Biochemist: The target is a polyhydroxyalkanoic acid system protein from Gammaproteobacteria.

Its sequence is: MIRGRLMSHIQIRRHHNMDEVHLRTMTEELGQKLKAKFGGEYHLEENIVHYTYHSADAKVSFNETTVSVDVKLGLLMMAFKGMIESEVNNYLDEHVT

The starting minibinder is: DPGLTPEERRIYRNLTNAVVLIIIMGLSANDAHRTLARHVRRALREEEEEEDEEDEEEREAIRLVARVHRVFARRFRTGEGRRAIERLAAQ

Predicted complex (target, then binder):
């Protein structure tokens, strides 16, 4: 699989019992915190935060029942896939109810 | 410029940024470096075992990354590269 050697993906889904206002606030704050801590860039759409840090792209989105995190990792960032996945899970454990 | 092509400098920058990110996430610089080196070695080994013809361009990309990683690792071992990375992570 050609793409599997040069890119990897993290896909995490979590059920939530939060309303839209709470989720939007959380995702806006996440984008701000990621930029402040690591740099990179983010932009917001209605229910989506897109964050880019060099060779990694992250999308955090939500609907009425689910928060979704999709991260694309290039070859070098794949070295740290497990660590990144753990950090995403920790974040969701803390902020998604 | 004389030692690396523009593409190689981009790869070098990506190596640096990956290590900086991991140090910010709490791993030591040495552990981040060892993890990255292990990953590059694994990717090279897997590339040598592939027989898929459509992979030639990707095989060349993996070899290029490995070549740049050798430069990166050398500068890390001298201490100058490690200190530069640690300064970036402290910002």
């Amino acid at each position: 699989m050609i793409r599997g050697r040069l890119m990897s993906h993290i896909q995490i889904r979590r059920h939530h019992n939060m309303d839209e206002v709470h989720l939007r606030t959380m995702t806006e704050e996440l984008g701000q915190k990621l930029k402040a801590k690591f740099g990179g860039e983010y932009h917001l759409e209605e229910n989506i935060v897109h964050y880019t840090y060099h060779s990694a792209d992250a999308k955090v989105s939500f609907n009425e029942t689910t928060v979704s995190v999709d991260v694309k990792l290039g070859l070098l960032m794949m070295a740290f896939k497990g660590m990144i996945e753990s950090e995403v899970n920790n974040y969701l454990d803390e902020h998604v109810t | 410029d004389p030692g690396l092509t523009p593409e190689e400098r981009r790869i070098y920058r990506n190596l640096t940024n990956a290590v900086v990110l991991i140090i910010i996430m709490g791993l030591s610089a040495n552990d981040a470096h060892r993890t990255l080196a292990r990953h590059v070695r694994r990717a090279l080994r897997e590339e040598e075992e592939e027989e898929d013809e459509e992979d030639e361009e990707e095989r060349e990309a993996i070899r290029l990354v490995a070549r740049v990683h050798r430069v990166f690792a050398r500068r890390f071992r001298t201490g100058e590269g490690r200190r530069a990375i640690e300064r970036l992570a402290a910002q």

Structural biologist: Every structure and effect described here is computed rather than measured.

Biochemist: If the E58F design were built, would it beat the starting sequence at binding the target?

Structural biologist: Probably not; it is predicted to fall short. An acid in the binder's third helix becomes aromatic, but neither version is placed reliably on the target, so contacts cannot say why.

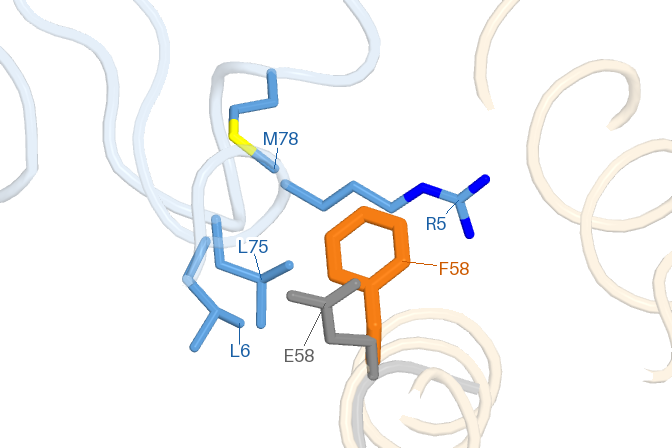
E58F near target Arg5, Leu6, Leu75 and Met78, with the old binder overlaid on the new pose, the old side chain gray, the new one orange and target residues blue. Here and below, any dashes link polar atoms that lie close in one sampled model; the description keeps to bonds found in a majority of the models.

Biochemist: Is binding impaired by D55E?

Structural biologist: Yes, according to the prediction. This binder loop residue keeps its charge and lengthens by a methylene. Both poses are uncertain, leaving the loss unexplained.

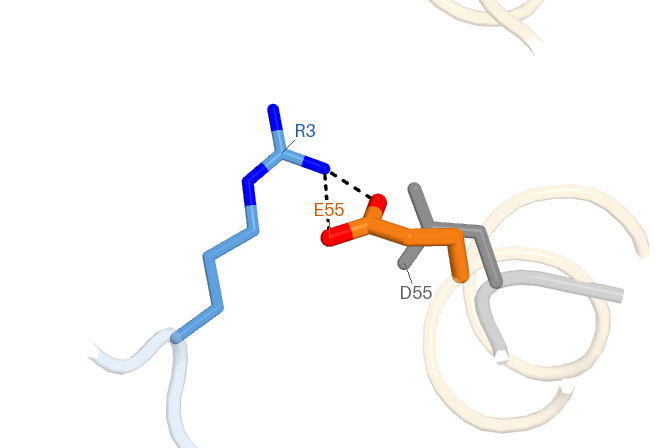
D55E near target Arg3, with the old binder overlaid on the new pose.

Biochemist: Does H39I improve binding, or is it a liability?

Structural biologist: It is a predicted liability. The binder's second helix loses a side chain capable of hydrogen bonding, though neither pose is firm enough to identify a partner.

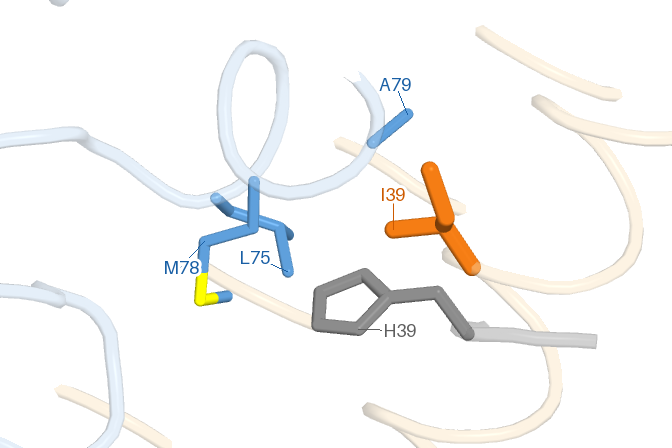
H39I beside target Leu75, Met78 and Ala79.

Biochemist: Is the binder worse after I22Y?

Structural biologist: Yes, it is expected to bind worse. A bulky phenol replaces a branched aliphatic group in its first helix, with no dependable docking before or after.

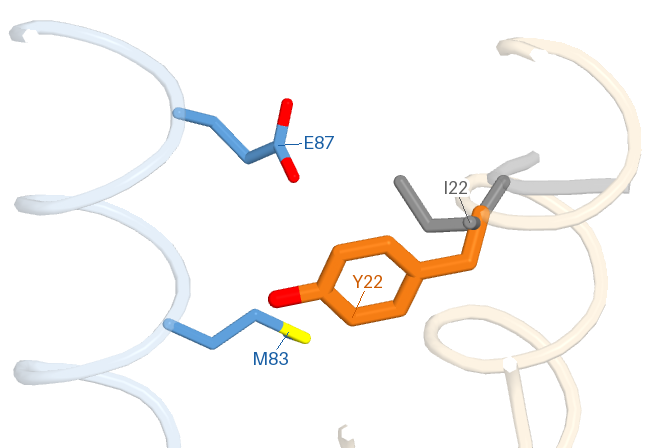
I22Y near target Met83 and Glu87, with the old binder overlaid on the new pose.

Biochemist: Does I22M compromise binding?

Structural biologist: Yes, modelled binding declines. Methionine is longer and more flexible than isoleucine, and the binder's placement stays unresolved. The starting design remains the parent sequence.

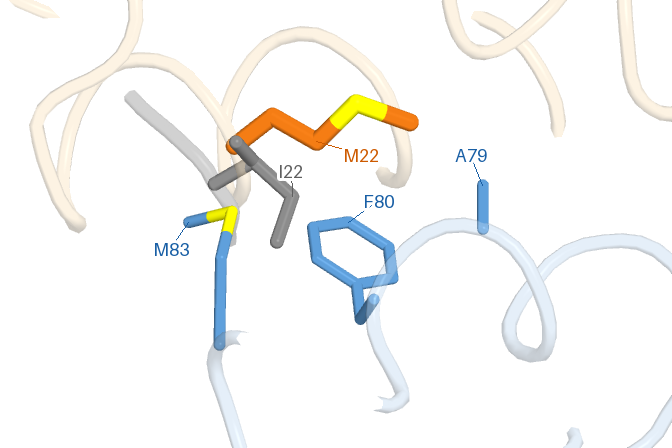
I22M beside target Ala79, Phe80 and Met83.

Biochemist: Does L21F make the binder stick better?

Structural biologist: Yes, predicted binding improves greatly. The binder now takes a defined pose, with Phe21 in its first helix nestled against target Phe38, Tyr53, Met77 and Ile84. The ring plausibly fills this hydrophobic, partly aromatic pocket better than leucine can. This design becomes the parent sequence.

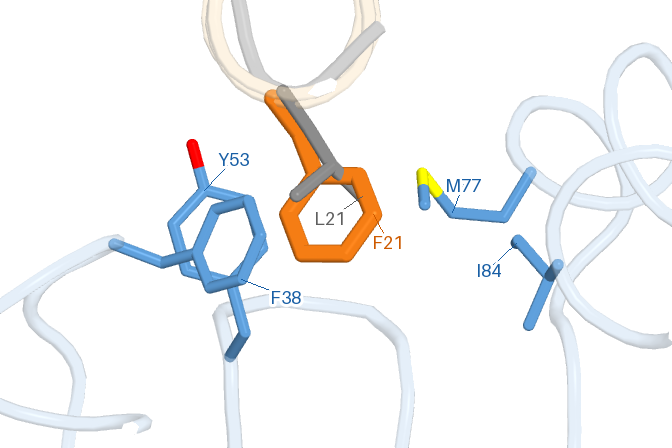
L21F among target Phe38, Tyr53, Met77 and Ile84.

Biochemist: Would I22Y, built on this background, outdo the parent sequence?

Structural biologist: Probably not; it is computed to fall far short. Binder Ile22 rests against target Phe80 and Met83, and with tyrosine the pose becomes uncertain. The ring may be too large for that space.

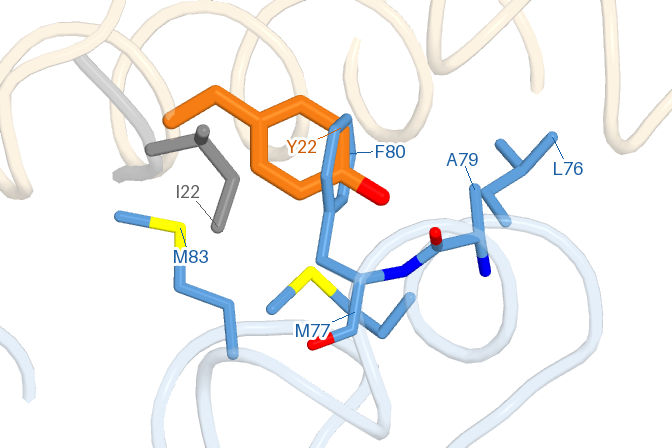
I22Y overlaid on the earlier pose, near target Leu76, Met77, Ala79, Phe80 and Met83.

Biochemist: Does M25I impair binding?

Structural biologist: Yes, severely, in the prediction. Met25, in the binder's first helix, lies against target Phe38, Met83, Ile84 and Glu87, whereas isoleucine leaves no reliable pose. Both are hydrophobic, so methionine's reach and flexibility probably matter.

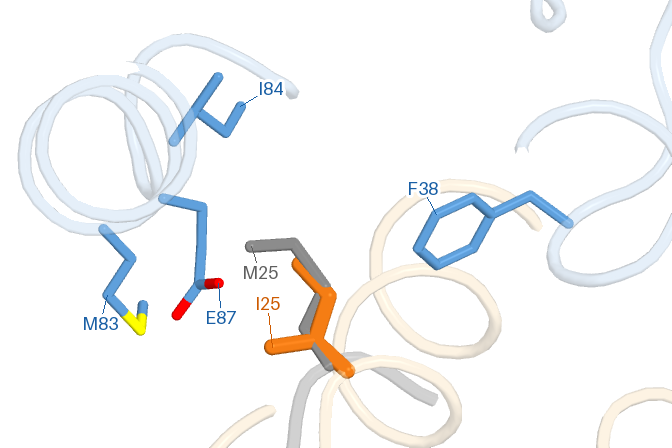
M25I among target Phe38, Met83, Ile84 and Glu87.

Biochemist: Is E57D a help or a liability?

Structural biologist: Neither; it is predicted to be neutral. Neither acid at this position in the binder's third helix keeps contact with the target. The parent sequence stays.

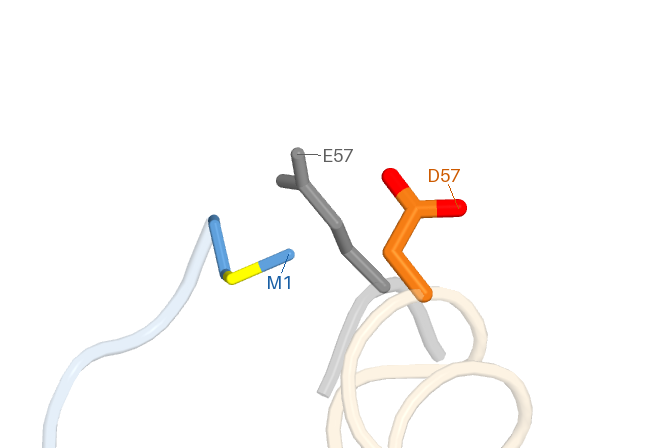
E57D near target Met1.

Biochemist: Is the V65L design a worse binder than the parent sequence?

Structural biologist: Yes, its computed binding is weaker. Either side chain reaches target Leu75 from the binder's third helix, but binder Met25 loses its contact with target Ile84. The larger leucine may shift how the helices sit.

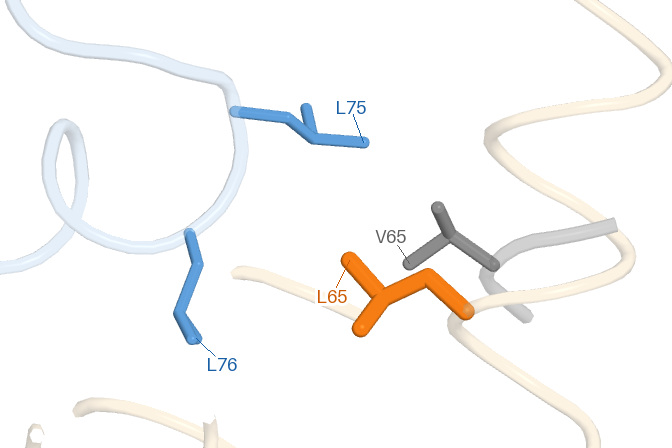
V65L beside target Leu75 and Leu76.

Biochemist: Does I24K compromise binding?

Structural biologist: No, it is a large predicted improvement, and it joins L21F in the parent sequence. Ile24, in the binder's first helix, touches target Lys37 and Phe38; lysine keeps only Phe38. Elsewhere, binder Glu50 and Asp55 gain salt bridges to target Arg5, while binder Ile22 loses target Met83. Lysine may suit the edge of the hydrophobic patch, laying its carbon chain on the ring with its charge in water, though the distant salt bridges could also contribute.

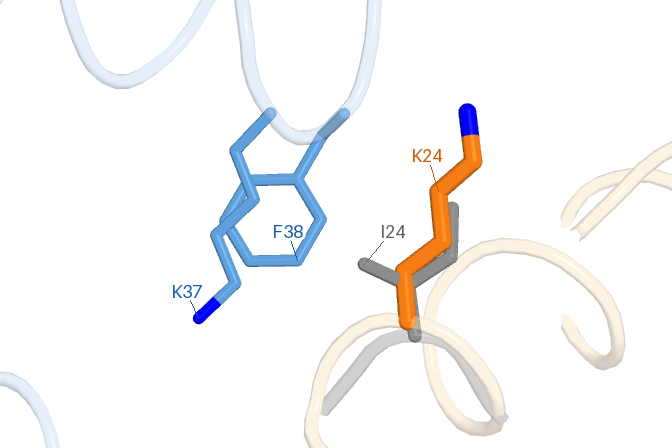
I24K beside target Lys37 and Phe38.

Biochemist: Does M25E+H39E tighten the binder's hold?

Structural biologist: No, predicted binding is far worse. Binder Met25 has its contacts around target Phe38 and Glu87, while binder His39 hydrogen bonds to the backbone of target Leu75 and leans on Leu75, Met78 and Ala79. With both glutamates, no clear pose remains. Burying negative charge against largely nonpolar surfaces is probably costly, but the blame cannot be assigned to either change alone.

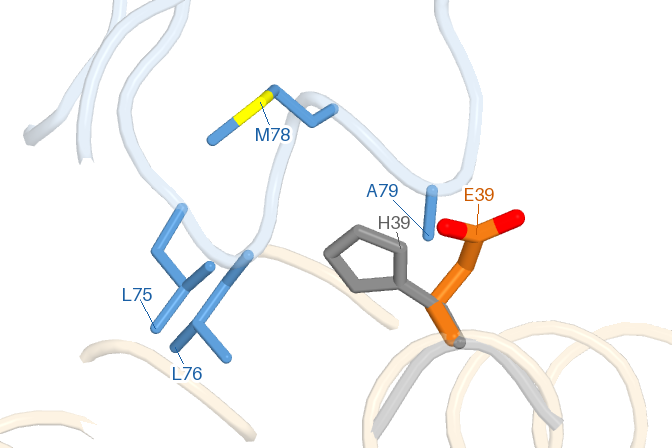
H39E overlaid on the earlier pose, near target Leu75, Leu76, Met78 and Ala79.

Biochemist: Assuming H39I alone were made now, would it beat the parent sequence?

Structural biologist: Probably not; it is expected to be much weaker. Isoleucine's side chain cannot replace histidine's hydrogen bond to target Leu75, and the docking becomes unreliable. That suggests the site needs histidine's polarity or flat shape.

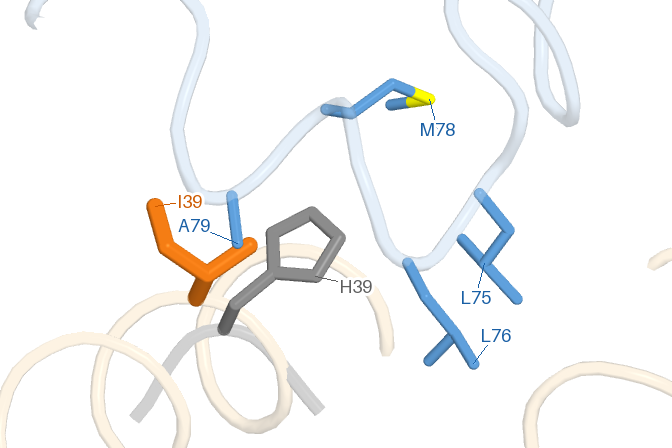
H39I beside target Leu75, Leu76, Met78 and Ala79.

Biochemist: Is binding impaired by E57L?

Structural biologist: No, modelled binding is preserved. Neither glutamate nor leucine engages the target steadily, so charge here seems unimportant. The change is not kept.

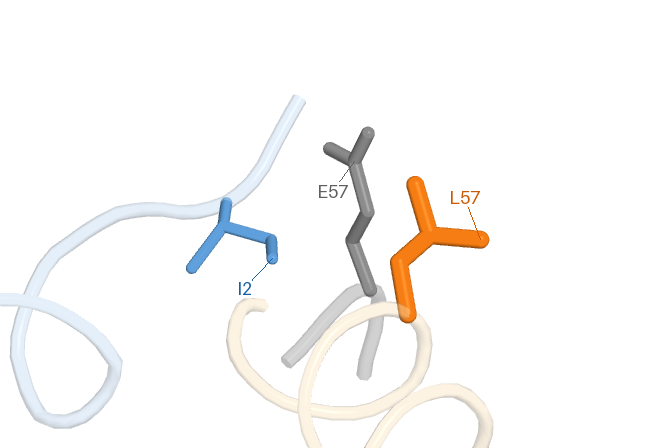
E57L near target Ile2.

Biochemist: Does I22G+A61Y improve binding, or is it a liability?

Structural biologist: It improves predicted binding, and both changes enter the parent sequence. In the binder's third helix, Ala61 only grazes target Leu6, whereas Tyr61 sits against Leu6 and Leu75. Binder Gly22 gives up most of isoleucine's contact with target Phe80, which binder Phe21 and Leu27 now reach, perhaps because there is more room.

Binder Lys24 also gains a hydrogen bond to the backbone of target Lys37. In exchange, binder Asn17 and Met25 stop packing against target Tyr53 and Ile84, respectively, and binder Asp55 loses its salt bridge. Since the changes come together, neither earns the credit alone.

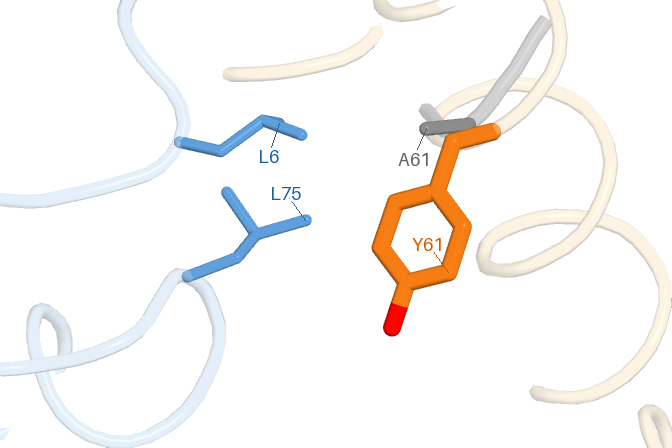
A61Y beside target Leu6 and Leu75.

Biochemist: Is the binder worse after Y61E?

Structural biologist: No, it is predicted to bind about the same. Glutamate still touches target Leu6 but loses Leu75, which suggests the aromatic ring is dispensable. The parent sequence keeps Tyr61.

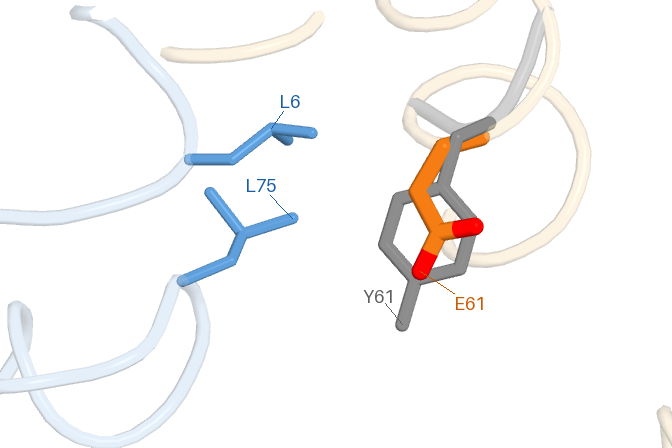
Y61E beside target Leu6 and Leu75.

Biochemist: Does L64R compromise binding relative to the parent sequence?

Structural biologist: No, the two are about even in the prediction. Neither residue holds a target contact from this spot in the binder's third helix, which may be why a charge is tolerated. Leu64 stays.

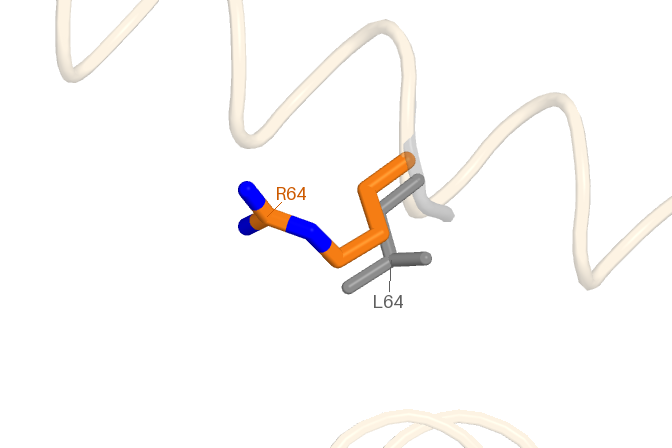
L64R, with no target residue close enough to be drawn.

Biochemist: Which design comes out best overall?

Structural biologist: The one carrying L21F+I22G+I24K+A61Y, which has a confidently modelled interface and is predicted to bind far better than the start.

Its sequence is: DPGLTPEERRIYRNLTNAVVFGIKMGLSANDAHRTLARHVRRALREEEEEEDEEDEEEREYIRLVARVHRVFARRFRTGEGRRAIERLAAQ

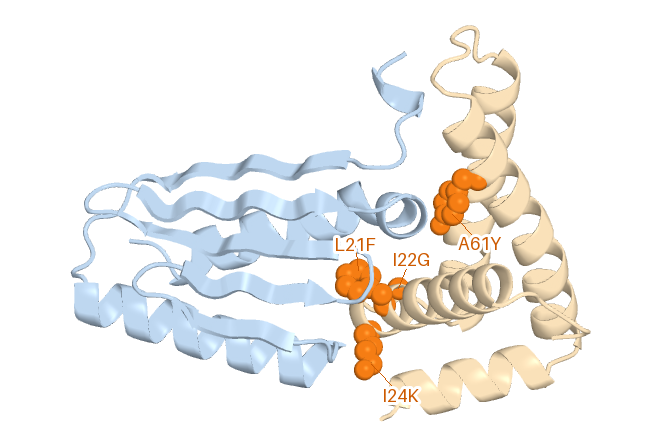
The whole final complex, with the target pale blue, the binder pale orange and side chains that differ from the start as orange spheres.

Biochemist: What does this target want from a binder?

Structural biologist: The predictions favor a closely fitted hydrophobic face edged with hydrogen bonds. On the binder's first helix, that means aromatic Phe21 in the pocket of target Phe38, Tyr53, Met77, Phe80 and Ile84, with flexible Met25 beside it. Lysine is preferred to isoleucine at position 24, and binder Asn17 adds hydrogen bonds to target Tyr53 and His54.

On the second helix, they favor His39, bonded to the backbone of target Leu75. Binder Leu15 and Leu36 cover target Leu76, and binder Leu27 and Thr35 meet target Phe80, though none of these supporting residues is varied here. On the third helix, binder Glu58, Tyr61 and Ile62 gather around target Leu6, and valine suits position 65 better than leucine. Positions 57, 61 and 64 tolerate quite different side chains.

The predictions argue against tyrosine or methionine at binder position 22, where glycine is accepted alongside A61Y. They also disfavor isoleucine at 25 or 39, and glutamates at both together, where charge would meet the target's hydrophobic surface.